# Side-chain swaps in a minibinder against a flagellum biosynthesis repressor

The target is a flagellum biosynthesis repressor protein from Rhodospirillales.

Target sequence: MPLKLRLKAGEHLVVNGALIKAETSATLVLMNHARFMRDRQIMRPEEADSPARRIYFSVQNTYLAAEDERPAMLALQRDLVRDFHDATRNAAIREKLDELNRHIDEEDYYPALQLARDVITYEDIVLGRGPASAEQIPAGGEMTD

Starting binder: MRKEFIRAYFREMRELLKAWREVKKKAREEGLSEEELFKKWYEVFKEHKAGEWKKGWDEFFNQ

In silico complex, binder last:
Amino acid sequence: MPLKLRLKAGEHLVVNGALIKAETSATLVLMNHARFMRDRQIMRPEEADSPARRIYFSVQNTYLAAEDERPAMLALQRDLVRDFHDATRNAAIREKLDELNRHIDEEDYYPALQLARDVITYEDIVLGRGPASAEQIPAGGEMTD
Amino acid sequence: MRKEFIRAYFREMRELLKAWREVKKKAREEGLSEEELFKKWYEVFKEHKAGEWKKGWDEFFNQ
């Protein structure tokens, strides 16, 4: 069945490896199946600036890769996951990484991307860059007023 | 351009993974915390000038 996608001006869409930018608001219809990512899902290269973000970026690259490129992208993605898995003591994060690999084996890329976001959140907390750290600074919000 | 991006990306990632694995090995030998390891990994990331392939990737996606 055709899929309707609404894009706001300036939003991007990747379809089968092609990057599309909406200059003005548009409604698009995908008339048949395609590999795609909407703007909010797309991680830009400059955003992939941490180990966990590289995991997300590698899943994205594997999903969007051409068929002849996908095996090499997948191998890199698995190396990144293995290294992070070996580096963390957090059992829940290790389980999420194992689940991510199982989803990739089944070609379920969206659940894998979601799990990679969970790992990013964890990494940010460990590094003091997460929401909890930000909220502690505004405890400052307790400077509040 | 796309092929050049892919080659640059893999080259950078192989170098980065090697550097990260060395840091992980040293951190384990020194008994560093996970937080300290992640901080060192982040510093290694900056040191490898990972931005070079990012320009190629941006040009590819912004074409």

Every structure and outcome here is a computed prediction about the interface, and none is measured.

## 1. F10A and F60W

The binder's Phe10, in helix 1, lies against target Ala72, Met73 and Leu76, while its Phe60, in helix 3, has no lasting contact. Do these swaps help, hurt or do nothing?

They are predicted to help, and this mutant becomes the reference. Ala10 only grazes Met73 and Leu76, but Trp60 reaches target Leu19. The larger ring may supply useful nonpolar contact, though either swap could be responsible.

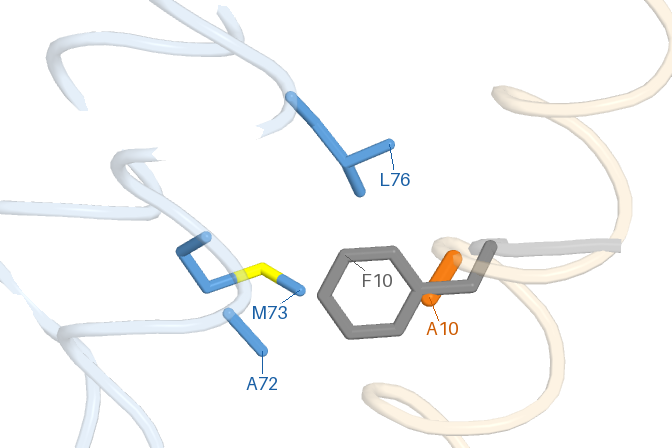
F10A beside target Ala72, Met73 and Leu76, with the old side chain gray, the new one orange and target residues blue. Dashes in these pictures mark polar contacts in a single prediction; the text follows the consensus of the predictions, so the two can differ.

## 2. Y9F and L37P

Binder Tyr9 rests on target Phe57, Asn61, Met73 and Leu76, and Leu37, in helix 2, on target Ala87. Does binding go up, go down or stay flat?

Predicted binding goes far down. Phe9 trades Asn61 for target Arg54, and Pro37 loses Ala87. Proline lacks the backbone NH that a helix needs, making it a likely culprit, although the missing tyrosine hydroxyl may also matter.

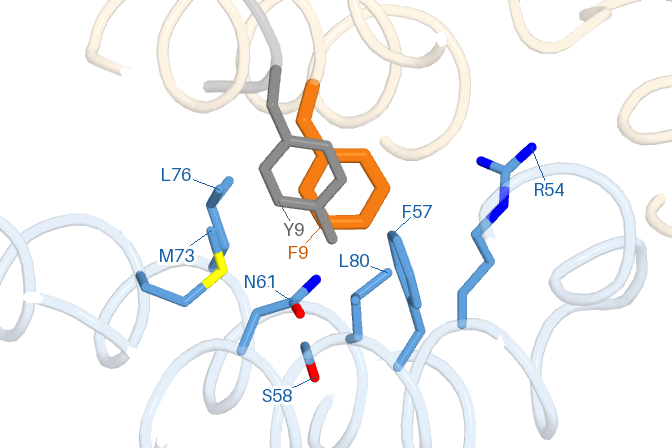
Y9F among target Arg54, Phe57, Asn61, Met73 and Leu76.

## 3. K39W and W57V

The binder's Lys39 touches target Leu127, and its Trp57 spans target Ile42, Arg44, Pro45 and Phe57. Is this mutant predicted to bind more strongly?

No, it appears to bind far more weakly. The model cannot place it reliably, so its contacts are unknown. Valine probably cannot cover the surface that tryptophan does, but K39W may share the blame.

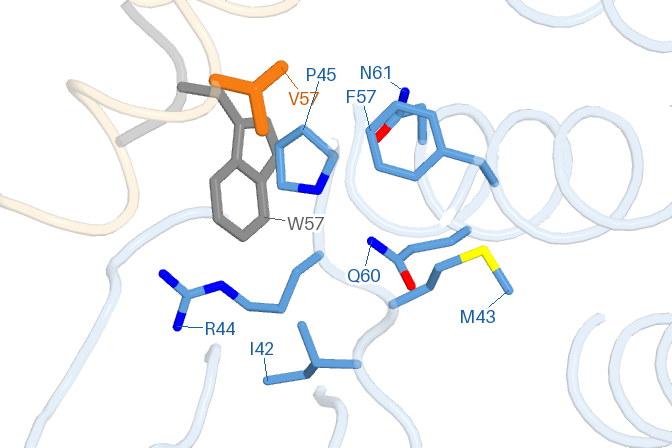
W57V with target Ile42, Arg44, Pro45 and Phe57.

## 4. F38W and K54M

Binder Phe38 nestles among target Phe84, Tyr122, Glu123, Val126 and Leu127. Binder Lys54 touches target Pro45 and forms a salt bridge with Glu46. Would ordering this mutant give us a better binder?

No, a worse one, by prediction. Trp38 loses Tyr122 and Leu127, and Met54 keeps only Pro45. Methionine cannot pair with a carboxylate, so the lost salt bridge is a plausible cause.

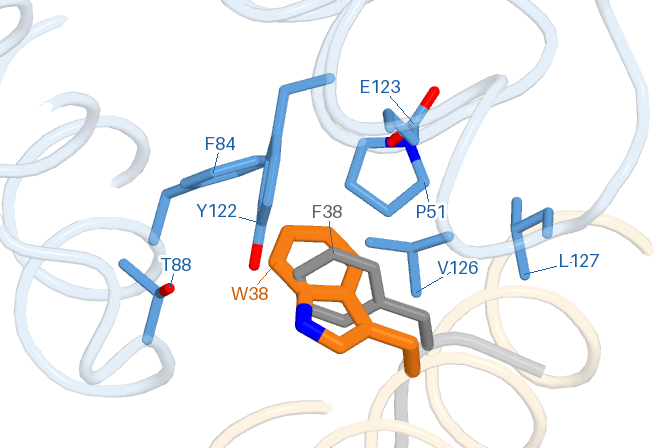
F38W among target Phe84, Tyr122, Glu123, Val126 and Leu127.

## 5. A10I and W60F

The binder's Ala10 skims target Met73 and Leu76, and its Trp60 meets target Leu19. Are these swaps a gain or a loss?

Seemingly a loss in the model. Ile10 packs against Leu76 and Phe60 still reaches Leu19, but binder Met1 leaves target Asn61 and Ala65. A small residue at 10, a large ring at 60, or both may suit this surface.

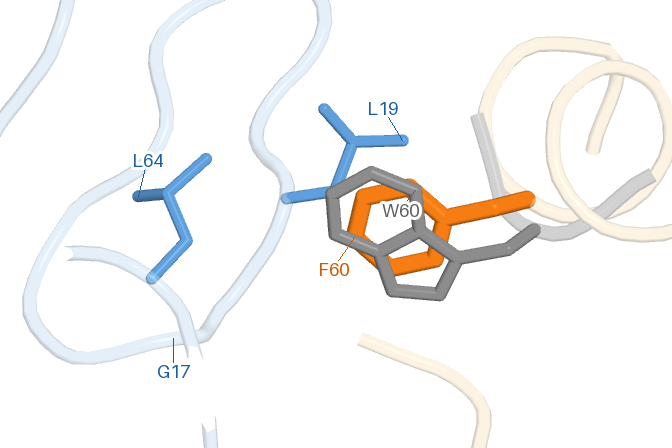
W60F near target Gly17, Leu19 and Leu64.

## 6. L16A and D58Y

Binder Leu16 brushes target Arg54, and binder Asp58 sits near the like charge of target Glu46. Helpful, harmful or neutral?

Harmful, the prediction says. Tyr58 removes the repulsion, hydrogen-bonds to Glu46 and lies along target Arg44 and Pro45, while Ala16 still brushes Arg54. Elsewhere, binder Trp20 loses target Pro51, so perhaps Leu16 supports its neighbors' packing.

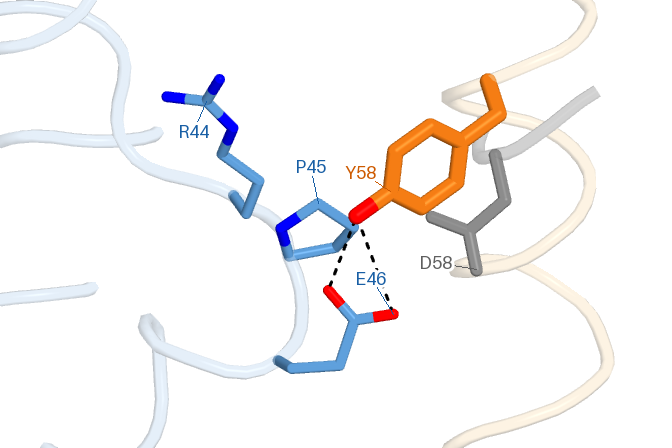
D58Y beside target Arg44, Pro45 and Glu46.

## 7. M13E and L16G

The binder's Met13 lies across target Arg54, Leu76 and Leu80, with its Leu16 at the edge of Arg54. Up, down or flat?

Down, as computed. Glu13 forms a salt bridge with Arg54 but loses Leu80, Gly16 has no stable contact, and binder Trp20 slips off target Pro51 and Leu80. A charge beside leucines may be costly, and glycine tends to loosen a helix.

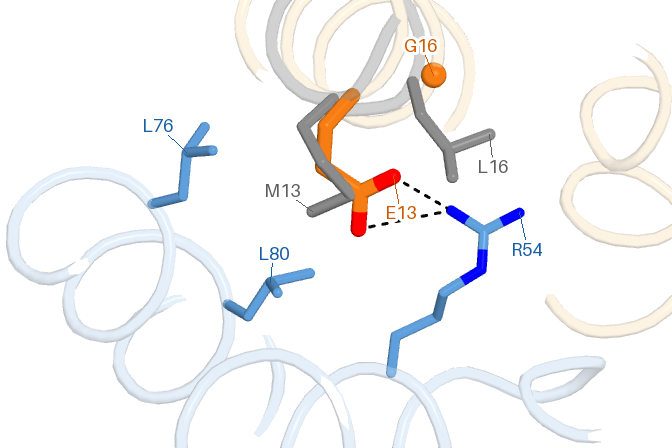
M13E and L16G with target Arg54, Leu76 and Leu80.

## 8. M13Y and R28K

Binder Met13 again starts against target Arg54, Leu76 and Leu80. Binder Arg28 holds target Asp86 by a salt bridge and a hydrogen bond to its backbone. Should we expect stronger binding?

No, it is predicted to weaken. Tyr13 keeps both leucines and hydrogen-bonds to the Leu80 backbone but leaves Arg54, while Lys28 lets go of Asp86. Lysine preserves the charge, yet may lack the reach and multiple hydrogen-bond donors needed here.

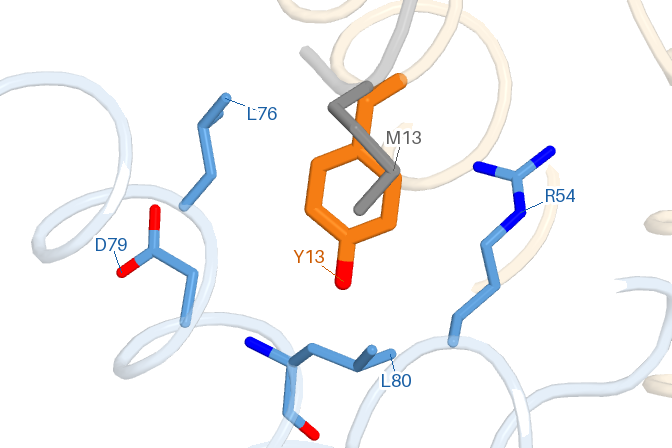
M13Y among target Arg54, Leu76, Asp79 and Leu80.

## 9. E35M and L37I

In binder helix 2, Glu35 leans on target Val126 and Leu37 on target Ala87. Would this be a better binder to order?

No, the prediction is for an equivalent one, so the reference stays. Met35 keeps Val126, and Ile37 loses Ala87. That contact looks dispensable, which suggests that any harm from Pro37 in mutant 2 lies in the backbone.

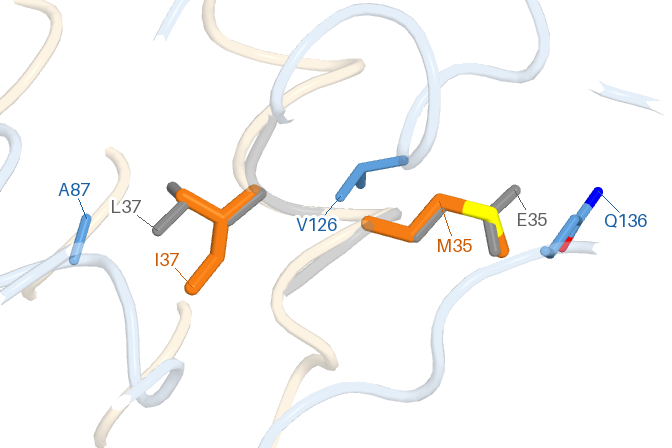
E35M and L37I with target Ala87, Val126 and Gln136.

## 10. Y9V and E34D

Binder Tyr9 covers target Phe57, Asn61, Met73 and Leu76. Binder Glu34 hydrogen-bonds to target Thr88, Tyr122 and the Arg89 backbone. Gain or loss, would you say?

A large predicted loss. Asp34 preserves those hydrogen bonds, whereas Val9 retains only Met73. Removing the ring is the likelier cause, although the shorter acid could also shift helix 2.

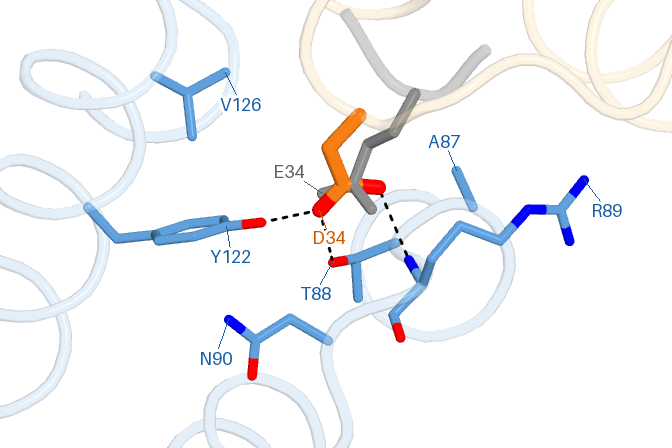
E34D near target Thr88, Arg89 and Tyr122.

## 11. R14S and Y42F

The binder's Arg14 grazes target Leu76. Its Tyr42 touches target Ser50 and Arg129, hydrogen-bonding to the latter. Do the swaps help, hurt or make no difference?

They make little predicted difference. Ser14 has no persistent contact, and Phe42 keeps only its packing against Arg129. Neither the arginine at 14 nor the hydroxyl at 42 seems essential.

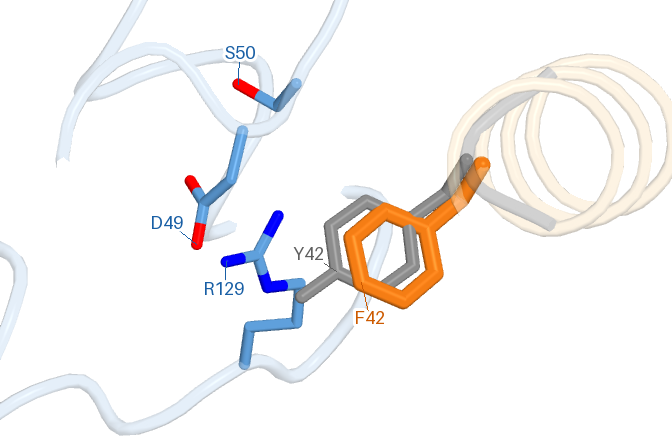
Y42F beside target Asp49, Ser50 and Arg129.

## 12. R14Q and F38D

Binder Arg14 just reaches target Leu76, and binder Phe38 sits among target Phe84, Tyr122, Glu123, Val126 and Leu127. Does binding rise, fall or hold level?

It holds about level in the model. Gln14 still grazes Leu76, while Asp38 makes only glancing contacts. Binder Met1 gains a backbone hydrogen bond to target Glu69, but the contacts do not really explain why losing the ring costs so little.

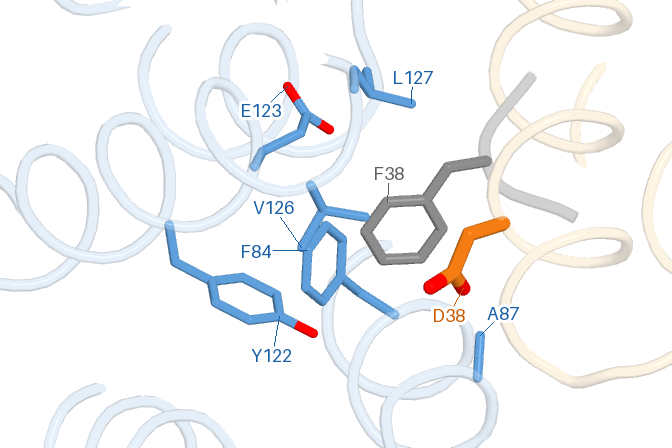
F38D among target Phe84, Tyr122, Glu123, Val126 and Leu127.

## 13. M13Q and W53A

Binder Met13 contacts target Arg54, Leu76 and Leu80, and Trp53, in helix 3, contacts target Pro45, Arg54 and Phe57. Is stronger binding predicted?

Yes, it appears stronger, and this mutant is the new reference. Gln13 hydrogen-bonds to Arg54 while keeping both leucines, which neither glutamate nor tyrosine manages. Ala53 only skims Pro45, and binder Phe5 now meets Phe57. A slim, neutral amide may suit this mixed patch, though removing Trp53 could matter as much.

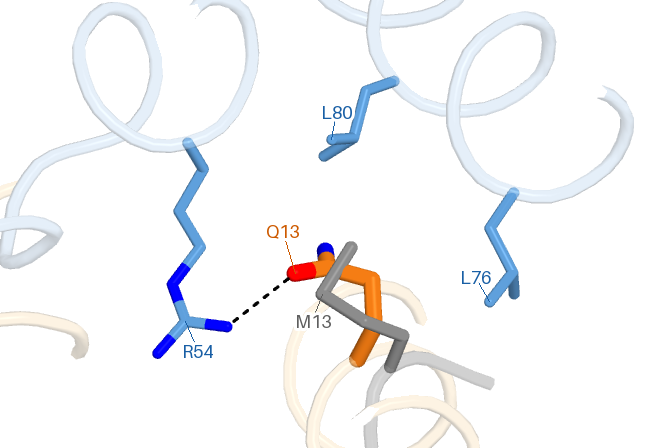
M13Q with target Arg54, Leu76 and Leu80.

## 14. K49R and F61E

The binder's loop residue Lys49 has no regular partner. Its Phe61 lies against target His12, Leu19, Ile42 and Arg44, with a backbone hydrogen bond to His12. Would ordering this mutant improve on what we have?

No, it is expected to bind worse. Arg49 barely reaches target Asp49. Glu61 keeps Leu19 and forms a salt bridge with Arg44, but loses His12 and Ile42. The charge pair probably cannot repay the lost aromatic packing.

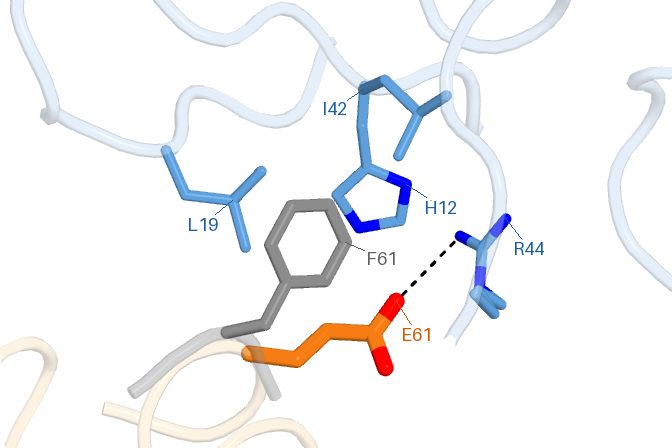
F61E among target His12, Leu19, Ile42 and Arg44.

## 15. R21N and R28K

Binder Arg21 forms a salt bridge with target Asp83, close to the like charge of Arg82. Binder Arg28 hydrogen-bonds to the backbone of target Asp86. A gain or a loss, in your view?

The prediction points to a loss. Asn21 hardly reaches Asp83, and Lys28 again disengages. This acidic stretch appears to favor long arginines, though neither swap is tested alone.

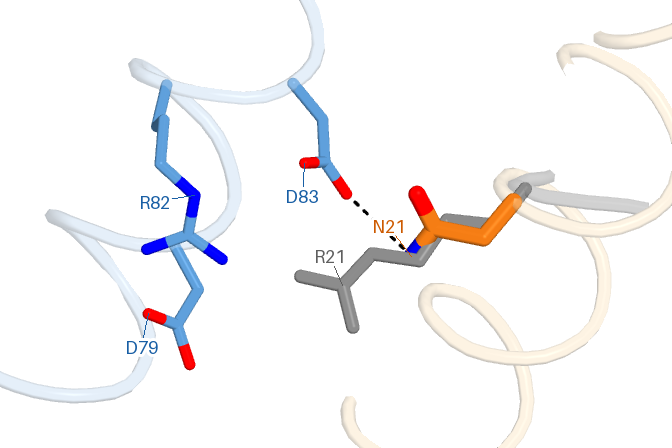
R21N near target Asp79, Arg82 and Asp83.

## 16. Y9V and K54N

Binder Tyr9 sits on target Phe57, Asn61, Met73 and Leu76, and binder Lys54 pairs with target Glu46. Does this pair of swaps help, hurt or leave things level?

It is predicted to hurt. Val9 keeps only Phe57 and Met73, and Asn54 exchanges the salt bridge for a hydrogen bond to the Glu46 backbone. Both changes echo earlier losses, so either could contribute.

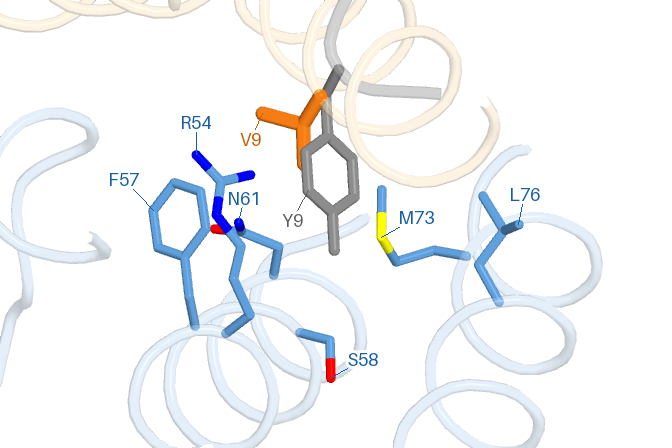
Y9V with target Phe57, Asn61, Met73 and Leu76.

## 17. I6L and F45T

The binder's Ile6 touches target Glu69 and Met73, and its Phe45, in helix 2, touches target Asp49, Ser50 and Arg54. Is binding up, down or flat?

Up, by prediction, and this mutant becomes the reference. Leu6 adds target Asn61 and Ala65 as binder Met1 leaves them, and Arg2 replaces Lys3 in the binder's salt bridge with Glu69. Thr45 keeps Asp49 and Ser50. Leucine's shape may fit better, or threonine may suit the polar loop.

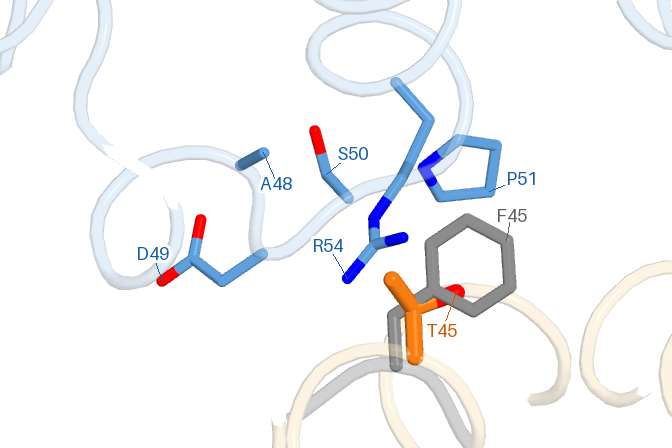
F45T beside target Asp49, Ser50 and Arg54.

## What does this target want from a binder?

The best design is mutant 17, carrying I6L, F10A, M13Q, F45T, W53A and F60W. It is predicted to bind far better than the start, with a confidently modelled interface.

Final binder: MRKEFLRAYAREQRELLKAWREVKKKAREEGLSEEELFKKWYEVTKEHKAGEAKKGWDEWFNQ

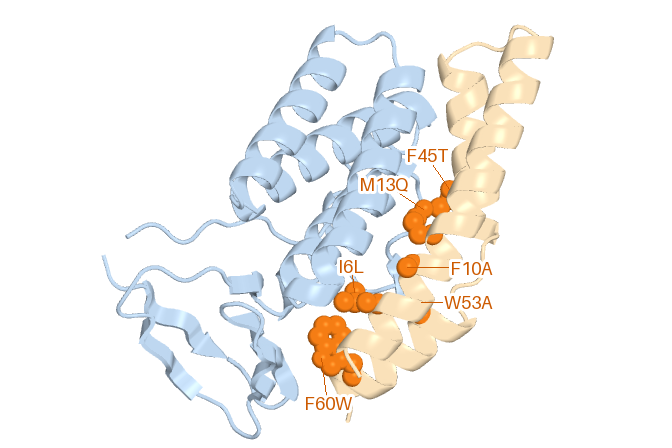
The final complex, with the target pale blue, the binder pale orange and side chains that differ from the start as orange spheres.

Because every swap comes paired, each preference is an inference. In binder helix 1, the predictions favor leucine at 6 and tyrosine at 9 against the target surface around Asn61 and Met73, with alanine at 10. They favor neutral glutamine at 13, joining target Arg54 to Leu76 and Leu80, and leucine at 16. Arginines at 21 and 28 suit target Asp83 and Asp86.

In helix 2, binder Glu34 supplies hydrogen bonds around target Thr88, and a small polar residue fits at 45. Positions 35 and 42, like 14 in helix 1, appear tolerant, while the evidence at 38 is mixed.

In helix 3, the predictions favor aromatic rings at binder positions 57, 60 and 61, covering target Pro45, Ile42 and Leu19. They also favor lysine at 54 opposite target Glu46, with alanine at 53.

They weigh against proline or glycine within these helices, shrinking the rings at 9 or 57, and trading nonpolar packing for a salt bridge at 13 or 61.